Biochemist: The target is a CHRD domain of the Drosophila melanogaster dorsal-ventral patterning protein Sog: IFQTLLAPHSAESSTKSSGLAWVYLNTDGSLAYNIETEHVNTRDRPNISLIEEQGKRKAKLEDLTPSFNFNQAIGSVEKLGPKVLESLYAGELGVNVATEHETSLIRGRLVPRPV

The starting antibody Fv is: VH: QVQLVQSGAEVKKPGASVKVSCKASGYTFTSYIIHWVRQAPGQGLEWMGYIRPRNGETKYNEKFRGKATMTSDTSASTAYMELSSLRSDDTAVYYCARRQKESYAWGYWGQGTTVTVSS VL: DIVMTQSPSTLSASVGDRVTITCKASQDVEDLVAWYQQKPGKAPKLLISDGDTLQSGVPSRFSGSGSGTEFTLTISSLQPDDFATYFCQQLRAAPITFGQGTKLEIK

Structure prediction before any mutation:
């Protein structure tokens, strides 16, 4: 199990916006996710993504937005391969929530959590 | 095109108030935060705070809490900053600014409003 | 508060010189740094966003680099139009803060 708090990323981000993300690695190599948000206005067209951050390089791995409904995104990501799994265990994967007004409203890096 | 046009220069006496306006055009006013910046003569730039016109949310630099009040009028696409209890060290140029669409950096600035406080 | 320490405060250089201005953040600001040029009586003009992204309409002799806590603005071949004051800015956390500025004087 991996998790992170989602917190404001920039000085412009709303101090009221927050979230919690949980990611589970299934035995078949897929990633199950559950992302809950608070104070993220759906009229701002939120975009939720799984990102990989290695030094200065940031890459969008998956668009999780289609699974977002009100204040929660639940689903799974197909088997991503061994390099992405290595990035997950290295703490190089995260969750980002953007809006049409902000490239990163809230985000956090996934860290392992026993049990 | 995106423009921020500020109100004209003001000369005030100590103890007075002033309200500076920043009229936006060329974009949806409620979609972006308006920041306010102070620059005293010969000095650097100081962030004073912002207003989010969509919902009226403000965030102030603690240095200016109680001195500055930021508001907006969405029907007029205009942000305002009022300075109260003016002192001579409030003499400065005041700017409004907005970020670019694809970054948090401020690509759009008002022309500045000079406020002079003299005894 | 995140302090942005800019150096040098004043820089004299000749047309054609390569100049470098540095900005150090007191905390990790990722790449959320912008660089501005300001000429007397004018509003600041955005040159660089996100530490290294050159803005449209800005001459290619300007470049930015850095991430985390240390950032540089470089002018590869100084021109007379580059006489101005330059500011770095962090946008990572409120209060938003600027470096104290670098006055670039051309001889």
């Amino acid at each position: 199990i991996f998790q992170t708090l989602l917190a404001p990323h920039s000085a412009e981000s709303s101090t009221k916006s927050s979230g919690l993300a949980w990611v589970y690695l299934n035995t078949d190599g897929s990633l199950a996710y559950n992302i809950e948000t608070e104070h993220v206005n759906t009229r701002d067209r939120p975009n939720i993504s799984l990102i990989e951050e290695q030094g200065k390089r940031k890459a969008k791995l998956e668009d999780l937005t289609p699974s977002f409904n009100f204040n929660q995104a639940i689903g799974s990501v197909e088997k991503l391969g061994p390099k992405v799994l290595e990035s997950l265990y290295a703490g190089e994967l995260g969750v980002n929530v953007a809006t049409e007004h902000e490239t990163s409203l809230i985000r956090g890096r996934l860290v392992p959590r026993p049990v | 095109q995106v423009q921020l046009v500020q109100s004209g220069a003001e000369v005030k006496k100590p103890g007075a108030s002033v309200k500076v306006s920043c009229k936006a055009s060329g974009y949806t006013f409620t979609s972006y935060i308006i920041h306010w910046v102070r620059q005293a003569p010969g000095q650097g730039l100081e962030w004073m705070g912002y207003i989010r016109p969509r919902n009226g949310e403000t965030k102030y630099n603690e240095k200016f809490r109680g001195k500055a009040t930021m508001t907006s009028d969405t029907s007029a696409s205009t942000a305002y900053m009022e300075l109260s209890s003016l002192r001579s060290d409030d003499t400065a140029v005041y700017y409004c600014a907005r970020r670019q669409k694809e970054s948090y950096a401020w690509g759009y600035w008002g022309q500045g409003t000079t406020v002079t406080v003299s005894s | 508060d995140i302090v942005m320490t800019q150096s040098p405060s004043t820089l004299s250089a000749s047309v054609g010189d390569r100049v470098t201005i540095t900005c150090k953040a007191s905390q990790d600001v990722e790449d959320l740094v912008a660089w501005y040029q300001q000429k007397p009586g004018k509003a600041p003009k955005l040159l660089i966003s996100d530490g290294d992204t050159l803005q449209s309409g800005v001459p290619s002799r300007f470049s930015g680099s850095g991430s985390g806590t240390e950032f540089t603005l470089t002018i590869s071949s100084l021109q007379p139009d580059d006489f101005a004051t330059y500011f770095c800015q962090q946008l990572r956390a409120a209060p938003i803060t600027f470096g104290q500025g670098t006055k670039l004087e051309i001889k």

Structural biologist: All structures and binding outcomes here are computed predictions, not measurements.

Biochemist: Numbering each chain sequentially, what happens with lysine in place of heavy-chain Arg54, tyrosine in place of light-chain Ala94 and methionine in place of light-chain Ile96?

Structural biologist: Predicted binding is reduced. Originally, Arg54 forms a salt bridge with target Asp44, and Ile96 rests against target Ala11. The mutant has no reliable pose, so the cause is unclear.

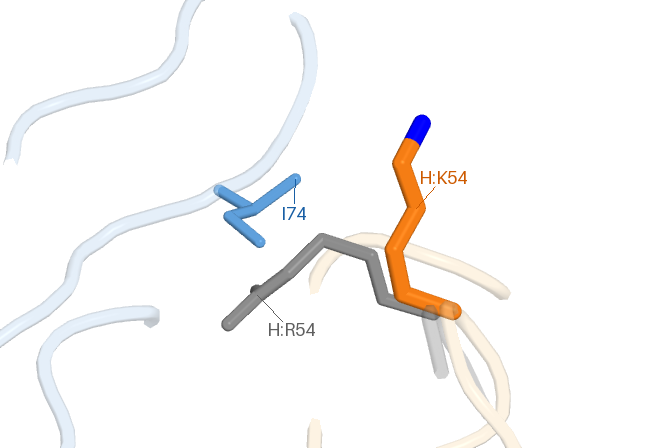
Lysine in place of heavy-chain Arg54, with target Ile74; old side chains are gray, new ones orange and target residues blue. In every panel, a dashed line is a polar contact in that particular model; the discussion ignores those that don't recur across predictions.

Biochemist: Back on the starting design, what about threonine in place of heavy-chain Ser31, tyrosine in place of heavy-chain Ile33 and threonine in place of light-chain Ala94?

Structural biologist: Predicted binding is essentially unchanged, so none is kept. Ile33 lies against target Glu12, while the other two hardly reach the target. The replacements cannot be placed confidently.

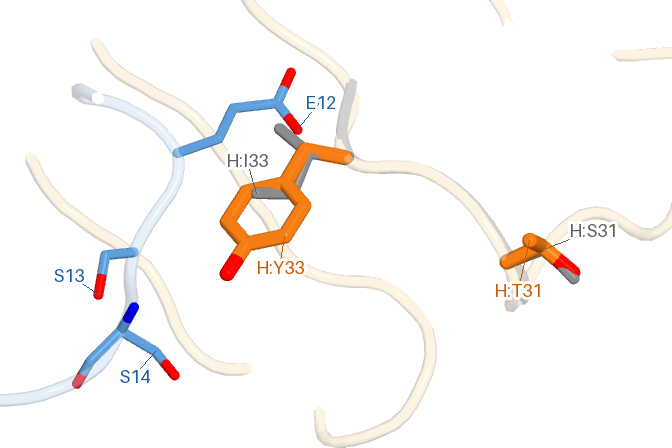
Heavy-chain Tyr33 and Thr31 replacing isoleucine and serine, with target Glu12, Ser13 and Ser14.

Biochemist: And threonine in place of heavy-chain Ser31, glutamate in place of heavy-chain Tyr104 and leucine in place of light-chain Val33?

Structural biologist: The modelled interaction gets stronger, making this the best design so far. Only position 104 has steady target contacts. Glutamate still touches target Ser10, but loses tyrosine's hydrogen bond to the target Ser104 backbone and approaches the similarly charged target Glu12. Elsewhere, light-chain Asp28 gains a salt bridge with target Arg109. These mixed changes single out no mutation.

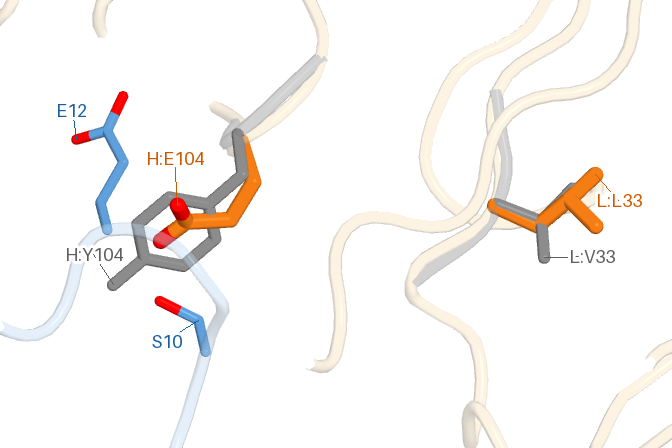
Heavy-chain Glu104 and light-chain Leu33 replacing tyrosine and valine, with target Ser10 and Glu12.

Biochemist: From there, what about alanine in place of heavy-chain Lys59, tyrosine in place of heavy-chain Glu104 and asparagine in place of light-chain Leu32?

Structural biologist: That is predicted to weaken binding greatly. Beforehand, Lys59 hydrogen-bonds to the target Ser13 backbone, and the other two touch target Ser10. Disturbing those contacts may be costly, but the new pose is uncertain.

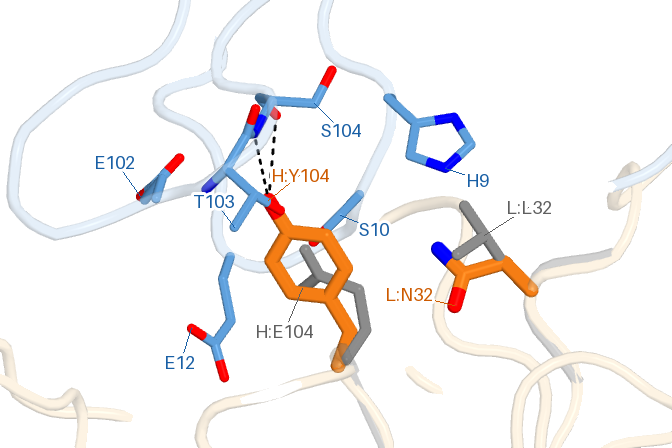
Heavy-chain Tyr104 and light-chain Asn32 replacing glutamate and leucine, with target His9, Ser10 and Glu12.

Biochemist: Methionine in place of heavy-chain Glu104, alone?

Structural biologist: Predicted binding is reduced. No dependable pose emerges, though a hydrophobic side chain may suit the polar surroundings of target Ser10 less well.

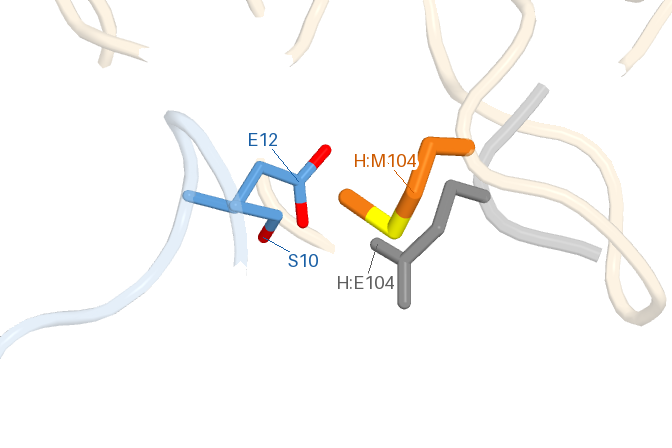
Methionine in place of heavy-chain Glu104, with target Ser10 and Glu12.

Biochemist: Serine in place of heavy-chain Lys59?

Structural biologist: The modelled interaction gets slightly weaker. Lysine's hydrogen bond to the target Ser13 backbone disappears, probably because serine is too short to reach.

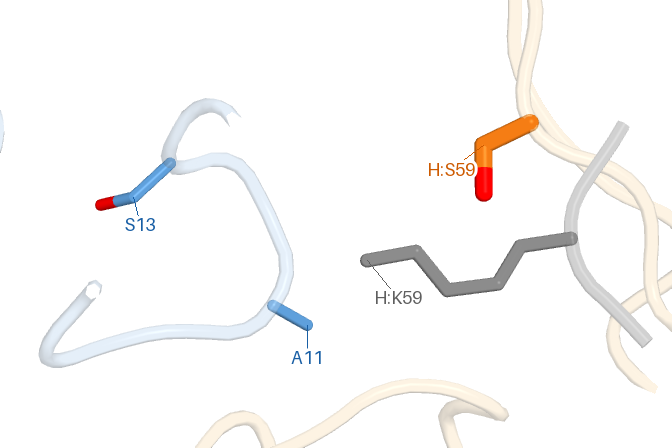
Serine in place of heavy-chain Lys59, with target Ala11 and Ser13.

Biochemist: What about tyrosine in place of heavy-chain Ile33, alone?

Structural biologist: Predicted binding is greatly improved, and the mutation is kept. Tyrosine retains the contact with target Glu12, and also lies against target Glu102 and hydrogen-bonds to it. The pose shifts, letting the backbones of heavy-chain Thr30 and Thr31 bond to target His101. A ring tipped with a hydroxyl seems suited to spanning these two target loops. The earlier mutant containing this tyrosine showed no gain, so its value apparently depends on the other residues present.

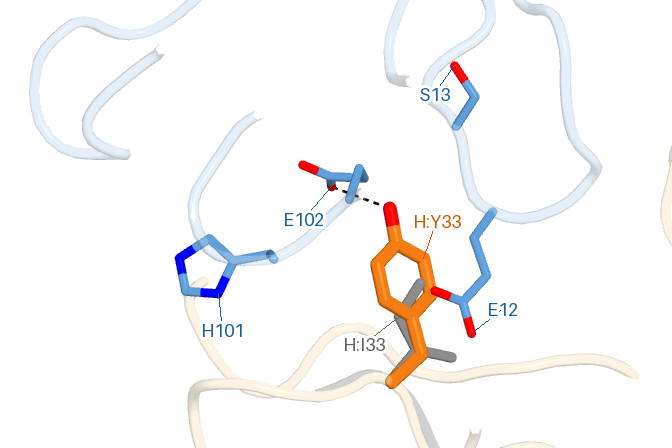
Tyrosine in place of heavy-chain Ile33, with target Glu12, Ser13, His101 and Glu102.

Biochemist: Aspartate in place of heavy-chain Glu102?

Structural biologist: Predicted binding is about the same. Neither side chain consistently contacts the target, and glutamate stays.

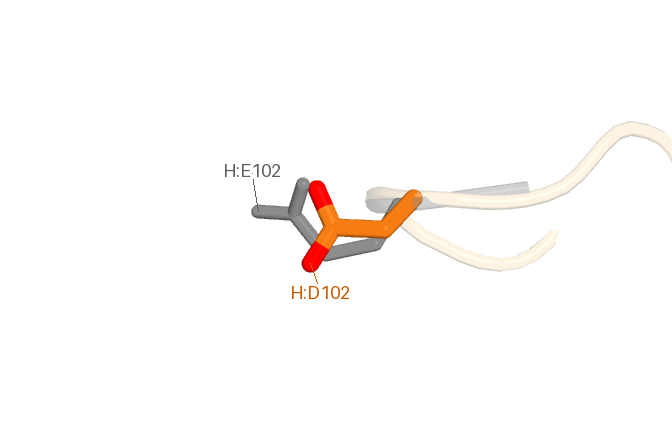
Aspartate in place of heavy-chain Glu102, with no target residue close enough to draw.

Biochemist: Serine in place of heavy-chain Arg54?

Structural biologist: It is predicted to strengthen binding, giving the best design so far. Serine still touches target His101, but gives up arginine's salt bridge to target Asp44 and hydrogen bonds to target Arg43 and His101. The light-chain Gly66 backbone gains a bond to target Lys56, but that also appears in the previous mutant without benefit, so the contacts leave this gain unexplained.

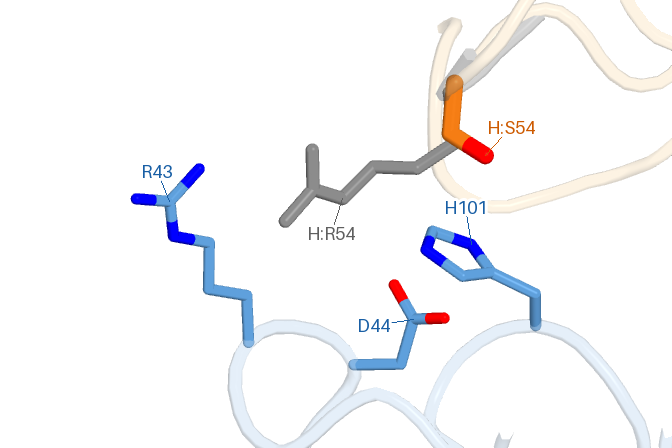
Serine in place of heavy-chain Arg54, with target Arg43, Asp44 and His101.

Biochemist: And serine in place of heavy-chain Asn55?

Structural biologist: The modelled interaction hardly changes, so asparagine remains. Neither residue has a steady partner on the target.

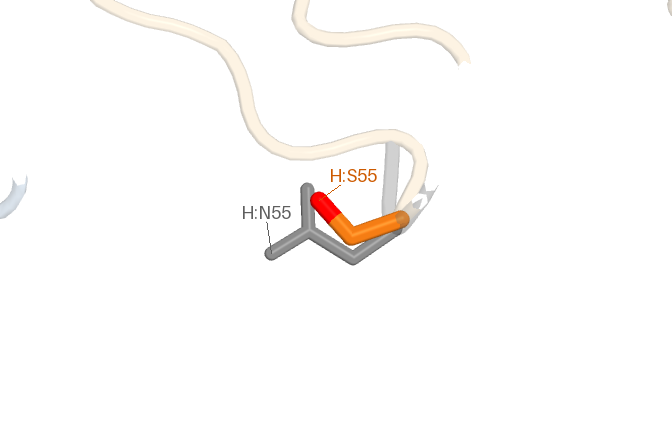
Serine in place of heavy-chain Asn55, with no target residue close enough to draw.

Biochemist: How about serine in place of heavy-chain Thr31, with aspartate in place of both heavy-chain Glu104 and light-chain Glu30?

Structural biologist: Predicted binding is slightly reduced. All three keep their hydrogen bonds, including those from position 104 to target Ser10 and Thr103. The shorter Asp104 no longer fits snugly against that serine, which may contribute, though its effect is not isolated.

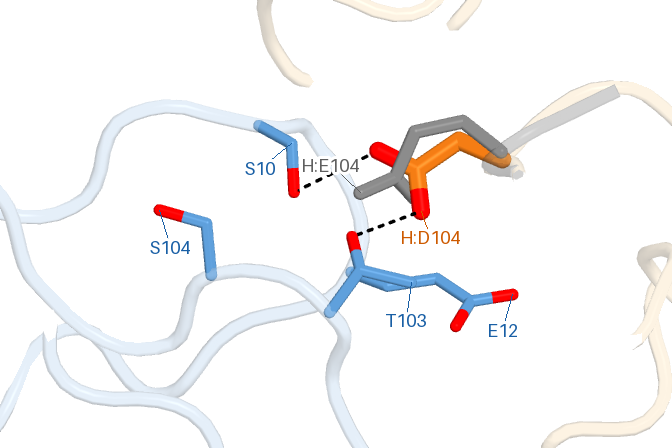
Aspartate in place of heavy-chain Glu104, with target Ser10, Glu12, Thr103 and Ser104.

Biochemist: Then serine in place of heavy-chain Thr31, aspartate in place of light-chain Glu30 and glutamate in place of light-chain Ala93?

Structural biologist: The modelled interaction gets weaker. Asp30 gains a salt bridge with target Lys58, but position 31 loses its backbone bond to target His101, and light-chain Gly66 and Ser67 let go of target Lys56. Position 93 only grazes target Ala11 either way. The losses may outweigh the new bridge.

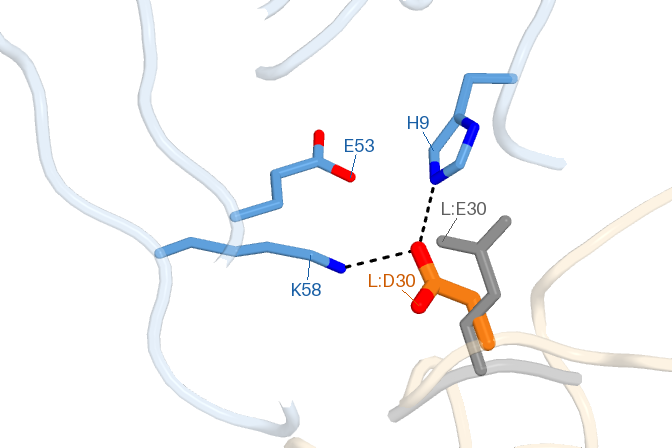
Aspartate in place of light-chain Glu30, with target His9, Glu53 and Lys58.

Biochemist: Glutamine in place of heavy-chain Glu104?

Structural biologist: Predicted binding is sharply reduced. Glutamine keeps the bonds to target Ser10 and Thr103 and removes the like charge beside target Glu12, so its own contacts don't explain this. However, heavy-chain Thr31 and Arg99 lose hydrogen bonds to target His101. Perhaps glutamate's charge helps position Arg99.

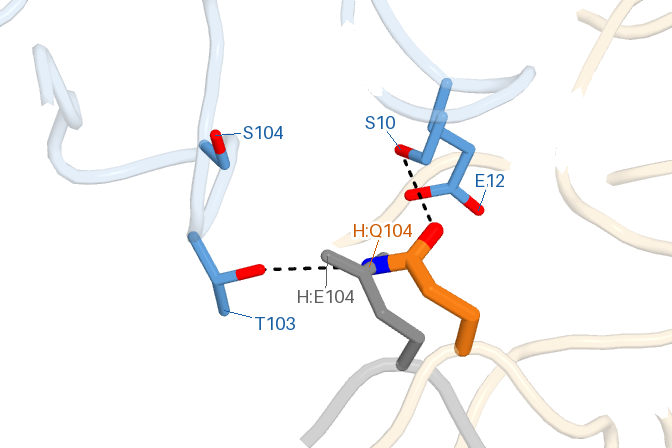
Glutamine in place of heavy-chain Glu104, with target Ser10, Glu12, Thr103 and Ser104.

Biochemist: Isoleucine in place of heavy-chain Tyr33?

Structural biologist: This reversal is predicted to weaken binding greatly. Isoleucine touches target Glu12 but misses target Glu102, supporting the idea that tyrosine helps by engaging both loops.

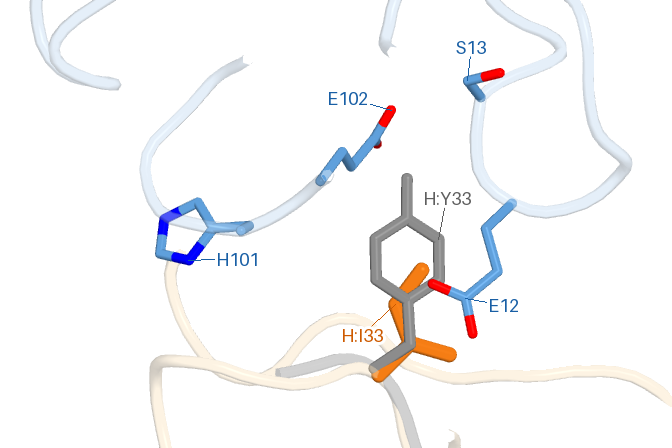
Isoleucine in place of heavy-chain Tyr33, with target Glu12, Ser13, His101 and Glu102.

Biochemist: What if that mutation comes with glutamate in place of heavy-chain Lys101 and aspartate in place of light-chain Glu30?

Structural biologist: The modelled interaction again gets much weaker. Position 33 loses target Glu102, Asp30 lacks glutamate's bond to target His9, and position 101 has little contact either way. Losing tyrosine could be enough to explain it.

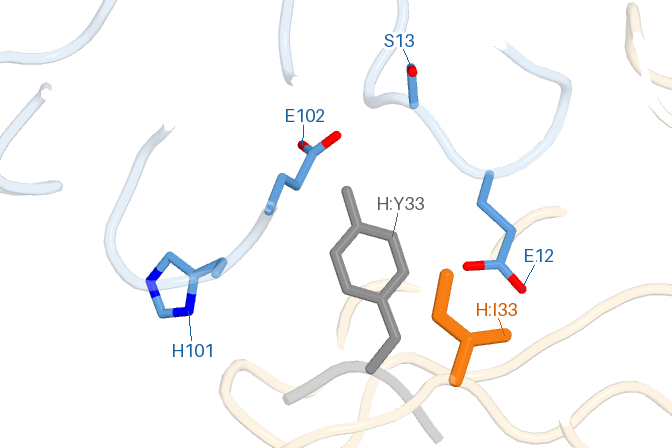
Isoleucine in place of heavy-chain Tyr33 in the triple mutant, with target Glu12, His101 and Glu102.

Biochemist: Asparagine in place of heavy-chain Tyr33?

Structural biologist: Predicted binding is greatly reduced. Asparagine hydrogen-bonds to target Glu12 but misses target Glu102. The pose shifts, and heavy-chain Thr30 and Thr31 lose their bonds to target His101. Polarity apparently cannot replace the ring's reach.

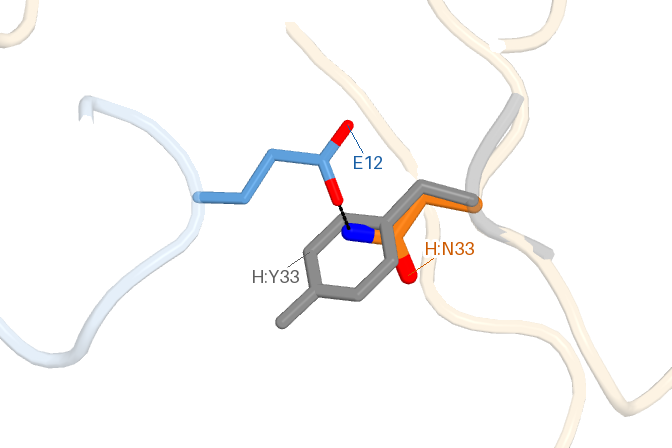
Asparagine in place of heavy-chain Tyr33, with target Glu12.

Biochemist: And asparagine in place of heavy-chain Thr30?

Structural biologist: Predicted binding is practically unchanged, and threonine stays. Both residues bond to target His101 through their backbone, which probably explains the tolerance.

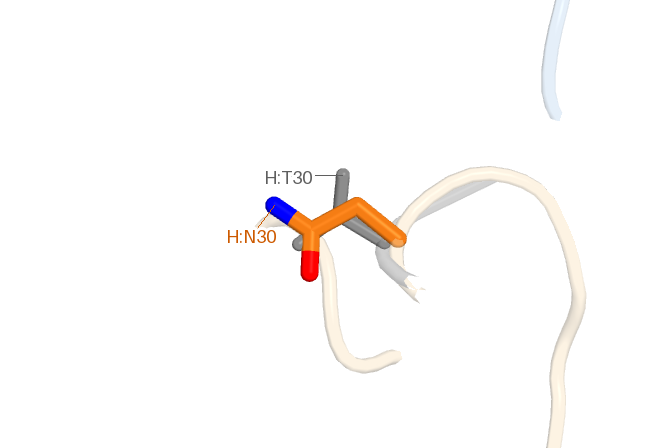
Asparagine in place of heavy-chain Thr30, with no target residue drawn.

Biochemist: Aspartate in place of heavy-chain Arg99?

Structural biologist: The modelled interaction gets far weaker. Arginine forms a salt bridge with target Glu12 and bonds to the target His101 backbone. The mutant's pose is unreliable, but aspartate cannot supply that bridge and might repel the glutamate.

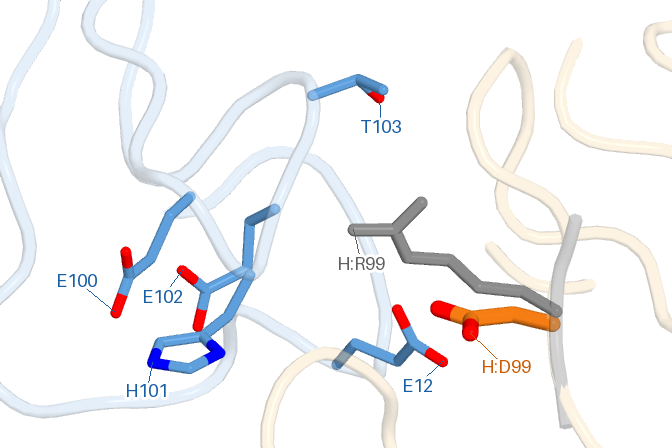
Aspartate in place of heavy-chain Arg99, with target Glu12, Glu100, His101 and Glu102.

Biochemist: What about serine in place of Thr31, isoleucine in place of Tyr33 and glycine in place of Arg99, all heavy-chain?

Structural biologist: Together they are predicted to weaken binding greatly. The pose shifts, Ser31 and Gly99 make no lasting contact, and Ile33 touches only target Glu12. These positions lose their links to target His101 and Glu102, plus the salt bridge, plausibly explaining the drop.

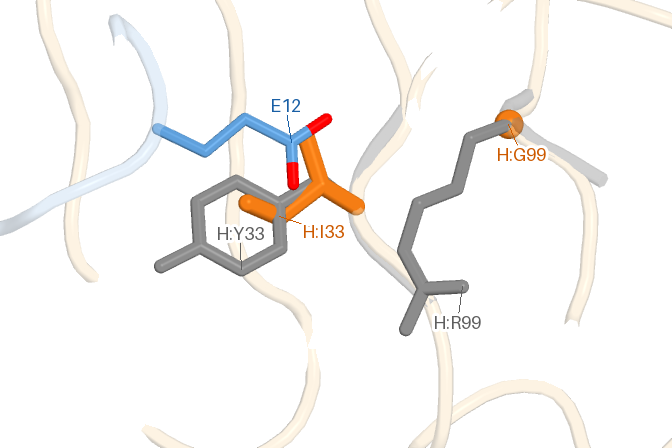
Heavy-chain Ile33 and Gly99 replacing tyrosine and arginine, with target Glu12.

Biochemist: Which design is best overall?

Structural biologist: The one carrying heavy-chain Thr31, Tyr33, Ser54 and Glu104 with light-chain Leu33. Its predicted binding is greatly improved over the start, and its interface is modelled with moderate confidence: VH: QVQLVQSGAEVKKPGASVKVSCKASGYTFTTYYIHWVRQAPGQGLEWMGYIRPSNGETKYNEKFRGKATMTSDTSASTAYMELSSLRSDDTAVYYCARRQKESEAWGYWGQGTTVTVSS VL: DIVMTQSPSTLSASVGDRVTITCKASQDVEDLLAWYQQKPGKAPKLLISDGDTLQSGVPSRFSGSGSGTEFTLTISSLQPDDFATYFCQQLRAAPITFGQGTKLEIK

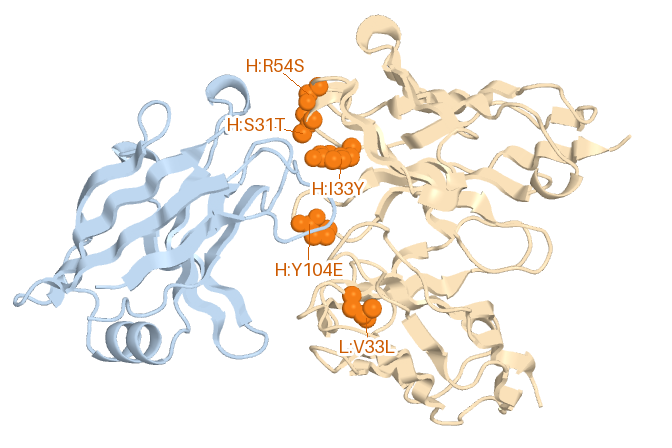
The final complex, with the target pale blue, the binder pale orange and mutated side chains as orange spheres.

Biochemist: So what does this target want from a binder?

Structural biologist: The predictions favor holding two acidic target loops at once, around Glu12 and Glu102. On the heavy chain, that means tyrosine at 33 to span them, positively charged arginine at 99 to pair with target Glu12, and glutamate at 104 to bond with target Ser10 and Thr103. Small serine is preferred to arginine at heavy-chain 54, beside target His101.

In the model, heavy-chain His35 and Arg52 and the backbones at 30 and 31 add support. Light-chain Leu91 and Arg92 make backbone bonds with target Ala11, while light-chain Asp31 and Asp52 pair with target Lys58 and Lys56.

The predictions argue against smaller residues at heavy-chain 33, an acid at 99 and neutral replacements at 104, even when removing a charge looks chemically sensible.